Design review: a minibinder for a bacterial nucleotidyl transferase domain

The target is a bacterial protein containing a polymerase nucleotidyl transferase domain, and the binder is an 87-residue miniprotein.

Target sequence: MSLPEAEILFRFGSANRRRRRLALRLRRWIVLGRKIGATRLLVDGSFVTAKAEPHDVDTVILLPQDFSRQLEQKHAPALELEKMLTNRRPEEIFAAEDDTDWEEWVMFFSQTREIDRRRKGLVEVRL

Starting binder: NKKKKNKKNSFDFKVMMRLMKYMLEDTKKQPELAEKFAKFYEAYIKLVEKQEDDDDPYVTEKDFKKLIKKAKMDNPDEYLKMAKKLQ

Predicted complex (target, then binder):
């Protein structure tokens, strides 16, 4: 299901220090995604559940087709996102290179959520 | 942070959550306000993250005004008035 950023941040990011720290991380990825022209961003994991102490906020971002060009031109938001993807703020942010890759991520997280529905949420952020 | 007397000079977590719920509802009527809300929310969270007492975070009126200004919220005096009313 797709939700606006404001709803996701308020609903999931407020209750305690752990959630607030994860919300700041997610907000940063959303801001970077918008600045590079990404069109899809998917949030998975315990952050988008009712769990009091979520462990993660796994995120997949669909890179724009010109992402490589933005890196070559040293566009600051693209460089920052590349560092996050490369340094692997581990198990939290992933990139889909194209629509096929995106659909594979969606399928993977949908299957995982179906098996462990109570412990894993799945929400798309409206960019 | 003064105890009960500081209600007029600071807003606790409960007040801020109530206020932000109103702000969120405004974004549903005017979608262009959604980014301003996200900036306000982010600034609020960053401010309270620095506090050692994370069970009862608060915002002084001075800091509240900074949050409003930083997020470029429409009608800043109305939100401040609302926060005081929600105390």
């Amino acid at each position: 299901m797709s939700l606006p950023e404001a709803e996701i941040l308020f609903r999931f990011g407020s209750a305690n220090r752990r959630r607030r720290r994860l919300a700041l991380r997610l907000r940063r990825w959303i801001v970077l995604g918008r600045k590079i022209g990404a069109t899809r961003l998917l949030v998975d994991g315990s952050f988008v559940t009712a769990k009091a102490e979520p462990h993660d906020v796994d995120t997949v971002i669909l890179l724009p087709q010109d992402f490589s060009r933005q890196l070559e031109q040293k566009h600051a938001p693209a460089l920052e996102l590349e560092k996050m993807l490369t340094n692997r703020r581990p198990e939290e942010i992933f990139a889909a290179e194209d629509d096929t890759d995106w659909e594979e991520w969606v399928m993977f997280f949908s299957q995982t959520r179906e098996i462990d529905r109570r412990r894993k949420g799945l929400v798309e952020v409206r960019l | 942070n003064k105890k009960k007397k500081n209600k007029k000079n600071s807003f606790d977590f409960k007040v801020m959550m109530r206020l932000m719920k109103y702000m969120l509802e405004d974004t549903k009527k005017q979608p262009e306000l959604a980014e301003k809300f996200a900036k306000f929310y982010e600034a609020y969270i960053k401010l309270v993250e620095k506090q050692e007492d994370d069970d009862d975070p608060y915002v002084t009126e001075k800091d509240f005004k900074k949050l409003i200004k930083k997020a470029k919220m429409d009608n800043p005096d109305e939100y401040l008035k609302m926060a005081k009313k929600l105390q």

The target site runs from a helix bearing E5, A6, E7, L9 and F10, through the G13, S14 and A15 loop, to a helical stretch bearing R17, R20, R21, A23, L24, R27 and R34. The binder meets it with its first two helices and the following loop. All structures and outcomes here are computed predictions, untested by experiment. Each variant is compared with its parent, the best design so far.

Looking at M to Q at position 17 with A to V at position 38, the predicted binding verdict is favorable. In the binder's second helix, A38 only grazes target E5, L9 and R27, whereas valine rests against them and reaches A6. In the first helix, Q17 keeps methionine's contact with target F10 but loses S14. Better filling at 38 is a plausible cause, though the mutations are not separated. This variant becomes the parent.

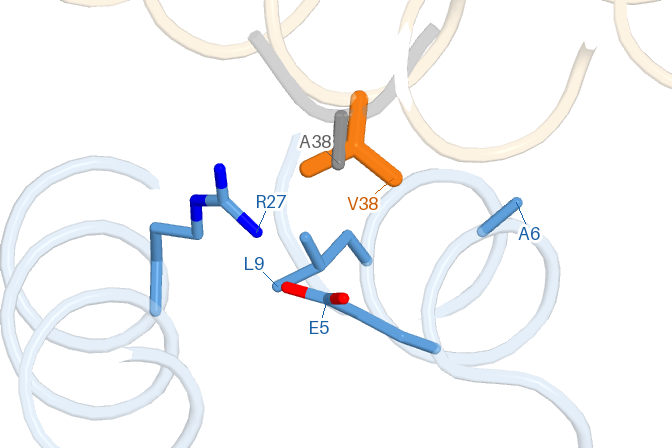
A to V at binder position 38 beside target E5, A6, L9 and R27, with the old side chain gray, the new one orange and target residues blue. Here and below, any dashes link polar atoms that lie close in one sampled model; a bond that most other predictions lack is treated as absent in the text.

Once V to G at position 38 and D to E at position 54 are introduced, predicted binding becomes much weaker. No reliable pose emerges. Glycine removes the side chain and tends to loosen helices, while glutamate lengthens a loop residue that paired with target R17 and R20. Either could contribute.

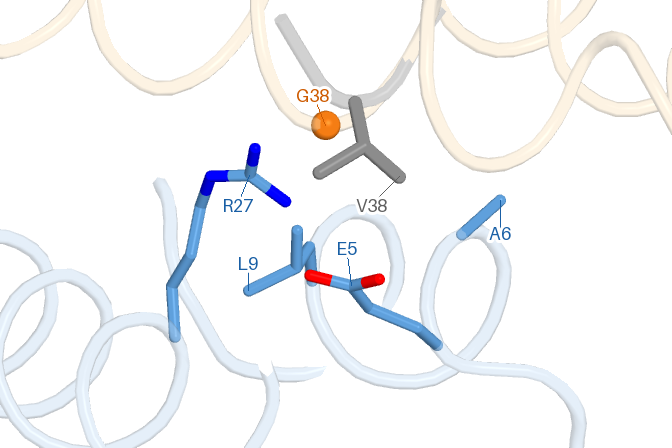
V to G at binder position 38, with target E5, A6, L9 and R27.

Against the target, the variant with M to Q at position 20, K to Q at 21, L to W at 24 and K to Q at 46 performs far worse than the parent in the model. Binder positions 20 and 21 still touch target F10, W24 still meets A6, E7 and F10, and Q46 still meets target L24. These unchanged contacts do not explain the drop.

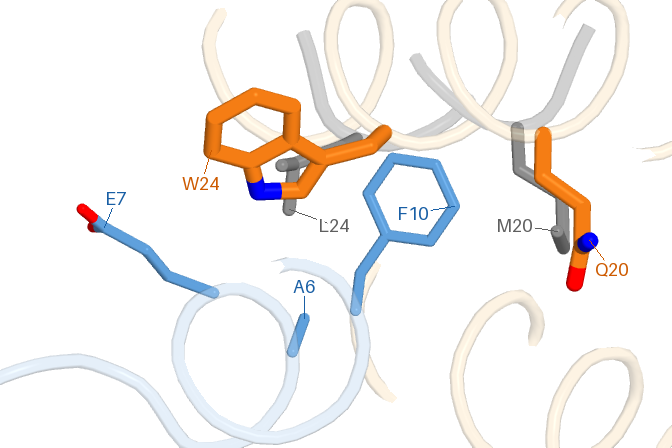
L to W at binder position 24 and M to Q at 20, with target A6, E7 and F10.

The mutant combining Q to I at position 17, F to M at 37, E to Y at 42 and E to P at 49 should bind far less avidly than the parent, by prediction. Its placement is uncertain. It gives up the ring lying against target A6 and F10 and the glutamates paired with target R27 and R21, and proline may also disturb the second helix.

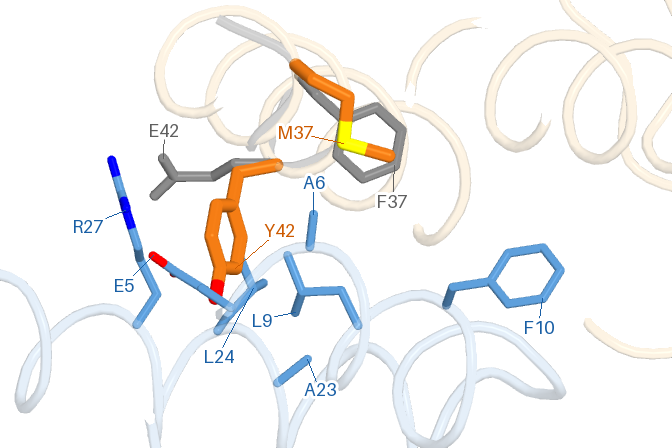
E to Y at binder position 42 and F to M at 37, with target residues including A6, F10 and R27.

The model output for V to T at position 38 with D to N at position 54 is impaired binding. Threonine resembles valine in shape but swaps a methyl for a hydroxyl, and it loses nonpolar target A6 and L9. Neutral N54 stays against target R17 and makes a backbone hydrogen bond to R20, but forfeits the salt bridges to both.

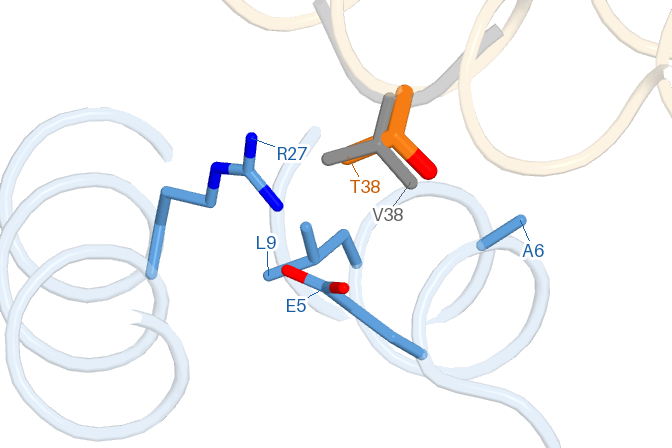
V to T at binder position 38, shown with target E5, A6, L9 and R27.

F to S at position 37 with E to D at position 52 produces much looser predicted binding than the parent. Small, polar serine leaves target A6 and scarcely reaches F10, and binder V38 slips off target L9. Loop position 52 had only fleeting contact with target R17 and now has no steady partner, so the missing ring is the likelier cause.

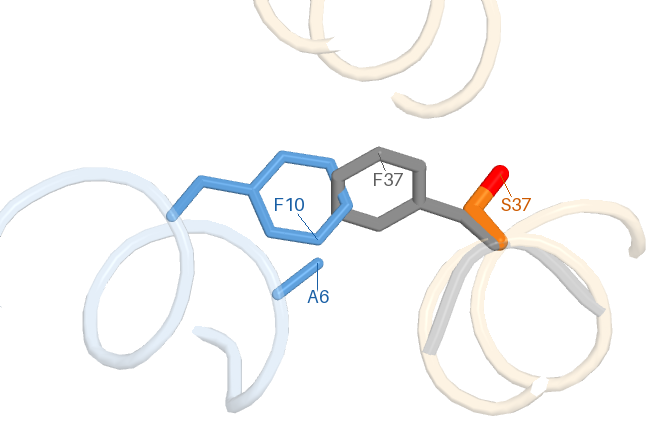
F to S at binder position 37, with target A6 and F10.

Looking at F to H at position 13, V to T at 38, K to L at 46 and D to E at 54, the predicted verdict is strongly unfavorable. H13 exchanges packing against target S14 and A15 for a hydrogen bond to the S14 backbone. T38 again loses target A6 and L9, E54 pairs with R17 but no longer R20, and L46 stays beside target L24. The losses may add up.

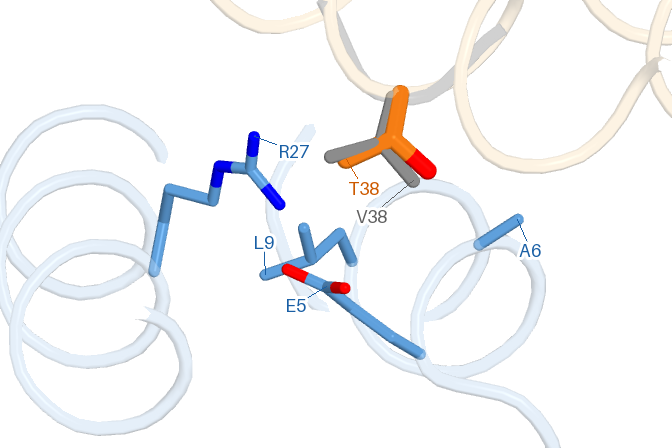
V to T at binder position 38, near target E5, A6, L9 and R27.

Once V to F at position 38 and I to V at position 45 are introduced, the design is expected to bind much more weakly. The model finds no dependable arrangement. A phenyl ring may be too bulky for valine's space among target E5, A6, L9 and R27, while the other mutation shortens a side chain facing target R20 and L24.

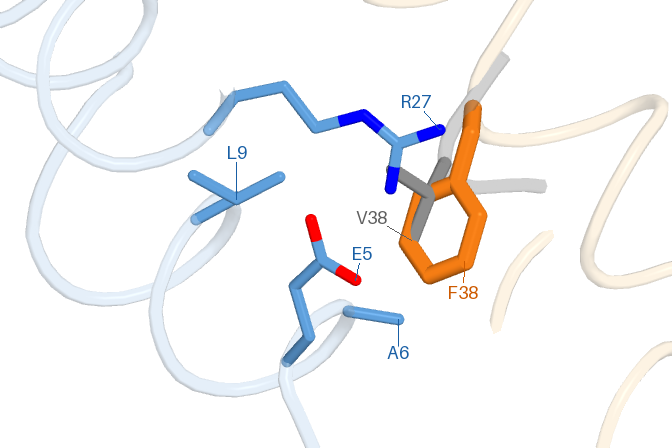
V to F at binder position 38, with target E5, A6, L9 and R27.

The variant with F to V at position 37 and Y to T at position 41 is predicted to perform far worse than the parent. V37 retains target A6 but loses F10. T41 touches only target L9, giving up tyrosine's contact with G13 and A23 and its hydrogen bonds to the L9 and G13 backbone. Both replacements seem too short to cover this surface.

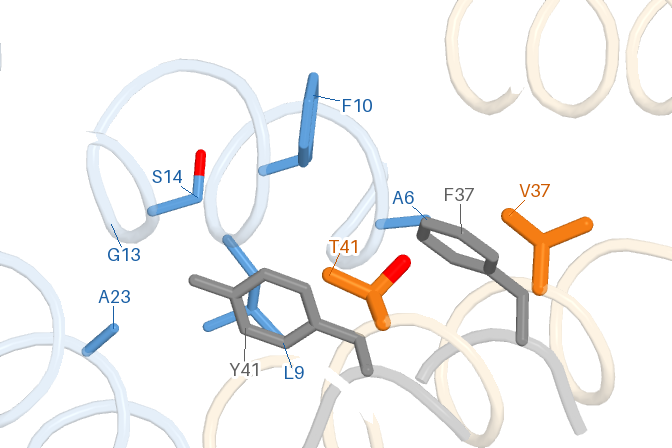
Y to T at binder position 41 and F to V at 37, with target residues including A6, L9, F10 and G13.

The mutant with I to V at position 45 and Q to N at position 51 is expected to bind about as well as the parent, which is retained. V45 still meets target R20 and L24, while N51 in the loop loses a backbone hydrogen bond to target R17 at little apparent cost. Tolerance of V45 points to F38 as the trouble in their earlier pairing.

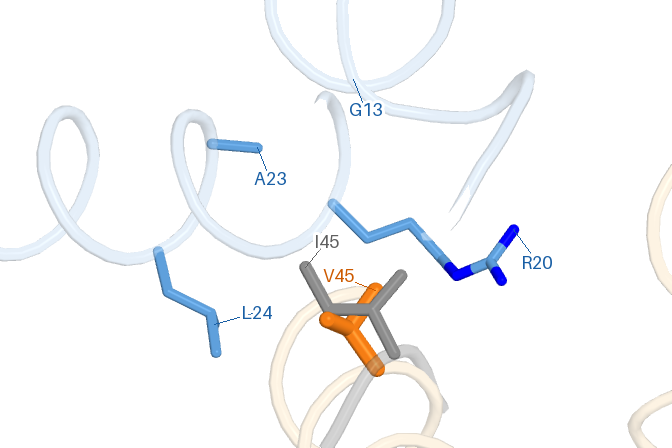
I to V at binder position 45, with target G13, R20, A23 and L24.

The model output for K to R at position 28, F to H at 37, Y to G at 41 and E to Q at 42 is severely impaired binding. No trustworthy pose results. Binder K28 only brushed target E7, so the likelier causes are a more polar ring at 37, a missing ring at 41 and loss of the charge that paired with target R27.

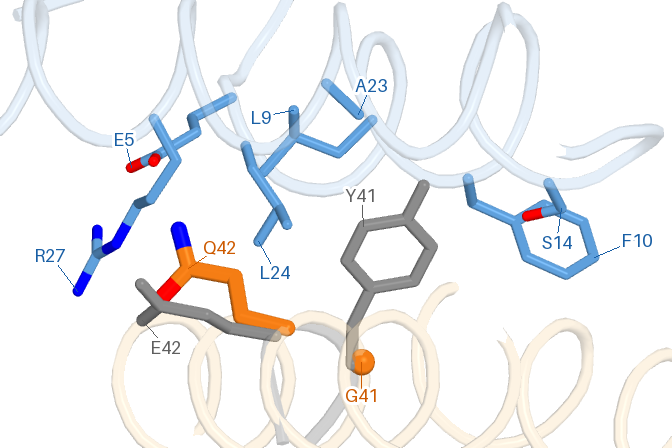
Y to G at binder position 41 and E to Q at 42, laid onto the parent's pose with target residues including L9, F10 and R27.

Q to E at position 17 with I to M at position 45 produces roughly equivalent predicted binding, and the parent stays. E17 still lies against target F10. Flexible M45 keeps target R20 and L24 and adds S14, while binder V48 loses target R20. Both mutated positions appear to allow some variety.

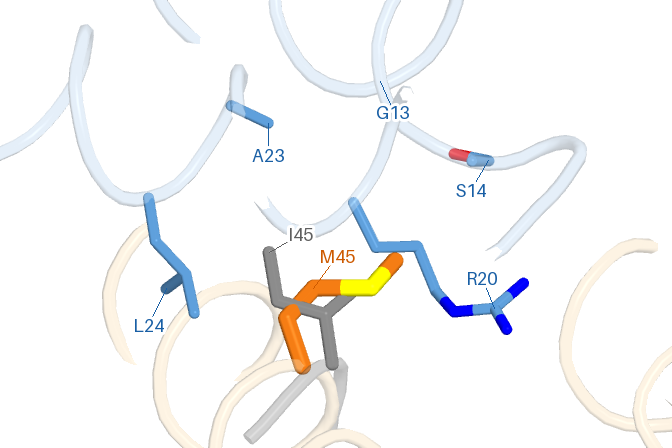
I to M at binder position 45, with target G13, S14, R20, A23 and L24.

Looking at F to Y at position 37 with V to T at position 38, the computed verdict is strongly unfavorable. Y37 loses target A6 and hardly meets F10, and T38 once more loses A6 and L9. Each mutation introduces a hydroxyl, which is probably costly to bury against this nonpolar patch.

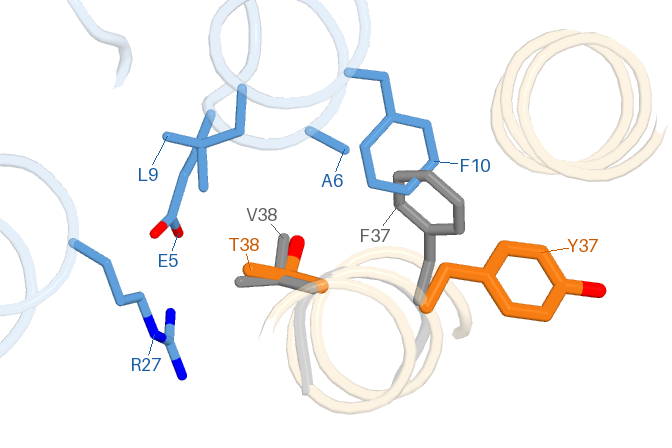
V to T at binder position 38 and F to Y at 37, with target E5, A6, L9, F10 and R27.

Once M to L at position 20 and F to Q at position 37 are introduced, modelled binding weakens. L20 preserves the contact with target F10, but Q37 drops target A6 and only skims F10. An amide seems a poor substitute for the flat, nonpolar ring.

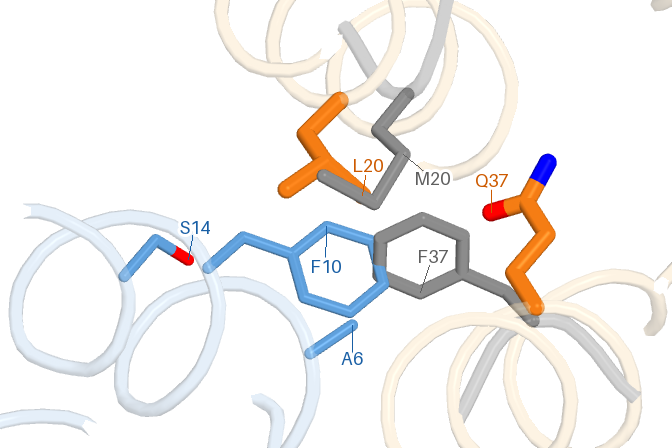
F to Q at binder position 37 and M to L at 20, with target A6, F10 and S14.

Against the target, the variant with A to E at position 34 and Y to F at position 41 performs better than the parent in the model. Binder A34 had no lasting contact, whereas E34 touches target A6 and hydrogen-bonds to the E5 and A6 backbone. A carboxylate suits the exposed amides at the start of a helix. F41 gives up tyrosine's hydrogen bonds and target A23, but keeps L9 and G13 and adds F10 and S14. Either mutation may drive the gain, and both carry forward.

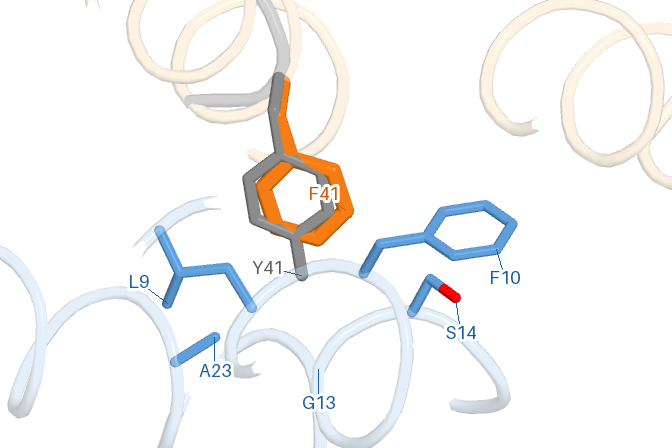
Y to F at binder position 41, with target L9, F10, G13, S14 and A23.

The mutant with I to L at position 45, D to P at 54, L to M at 67 and I to L at 68 is predicted to bind more avidly than the parent. L45 keeps target R20 and L24. P54 loses the salt bridge to target R17 but still touches it and keeps a backbone hydrogen bond to R20. Positions 67 and 68, in the third helix, make no steady target contact. Elsewhere, binder E35 gains a salt bridge to target R34, while V38 loses target L9 and F41 loses G13. The contacts do not clearly explain the gain, though proline may steady the loop. All four mutations are kept.

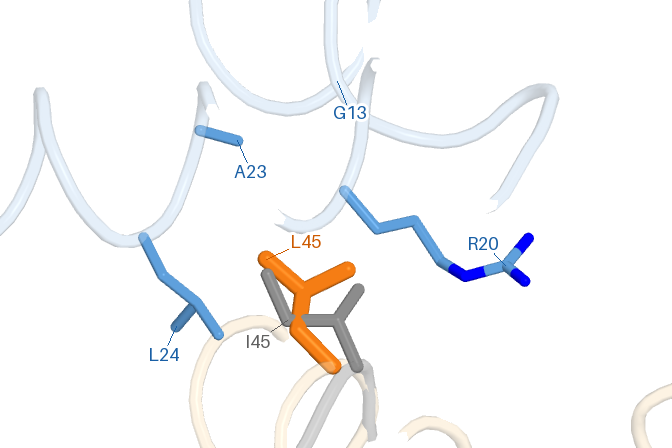
I to L at binder position 45, with target G13, R20, A23 and L24.

That variant is the best overall, with a confidently modelled interface and far better predicted binding than the start. It carries Q17, E34, V38, F41, L45, P54, M67 and L68.

Final binder: NKKKKNKKNSFDFKVMQRLMKYMLEDTKKQPELEEKFVKFFEAYLKLVEKQEDPDDPYVTEKDFKKMLKKAKMDNPDEYLKMAKKLQ

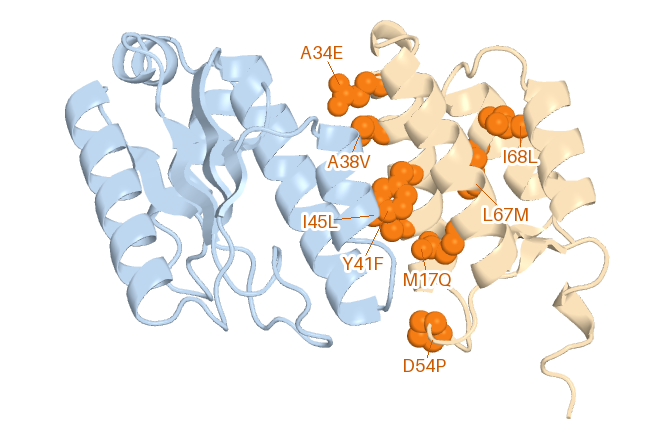
The final complex, with the target pale blue, the binder pale orange and side chains that differ from the start as orange spheres.

The predictions favor nonpolar cover over target A6, L9 and F10, supplied by binder F37, V38 and F41 and flanked by M20 and L24. Every variant replacing F37 fares worse, as does every one with glycine, threonine or phenylalanine at 38 or a small residue at 41, although none of these mutations is tested alone. Position 41 appears to need its ring but not a hydroxyl, and position 45 accepts several medium-sized nonpolar side chains against target R20 and L24.

Around that core, the models favor acidic binder residues: E34 at the target's E5 and A6 backbone, E35 by R27 and R34, E42 by R27, and E49 by R17 and R21. Position 54 can do without a charge when it is proline. The main things to avoid are polar groups at 37 or 38, excess bulk at 38, and loss of the rings at 37 and 41.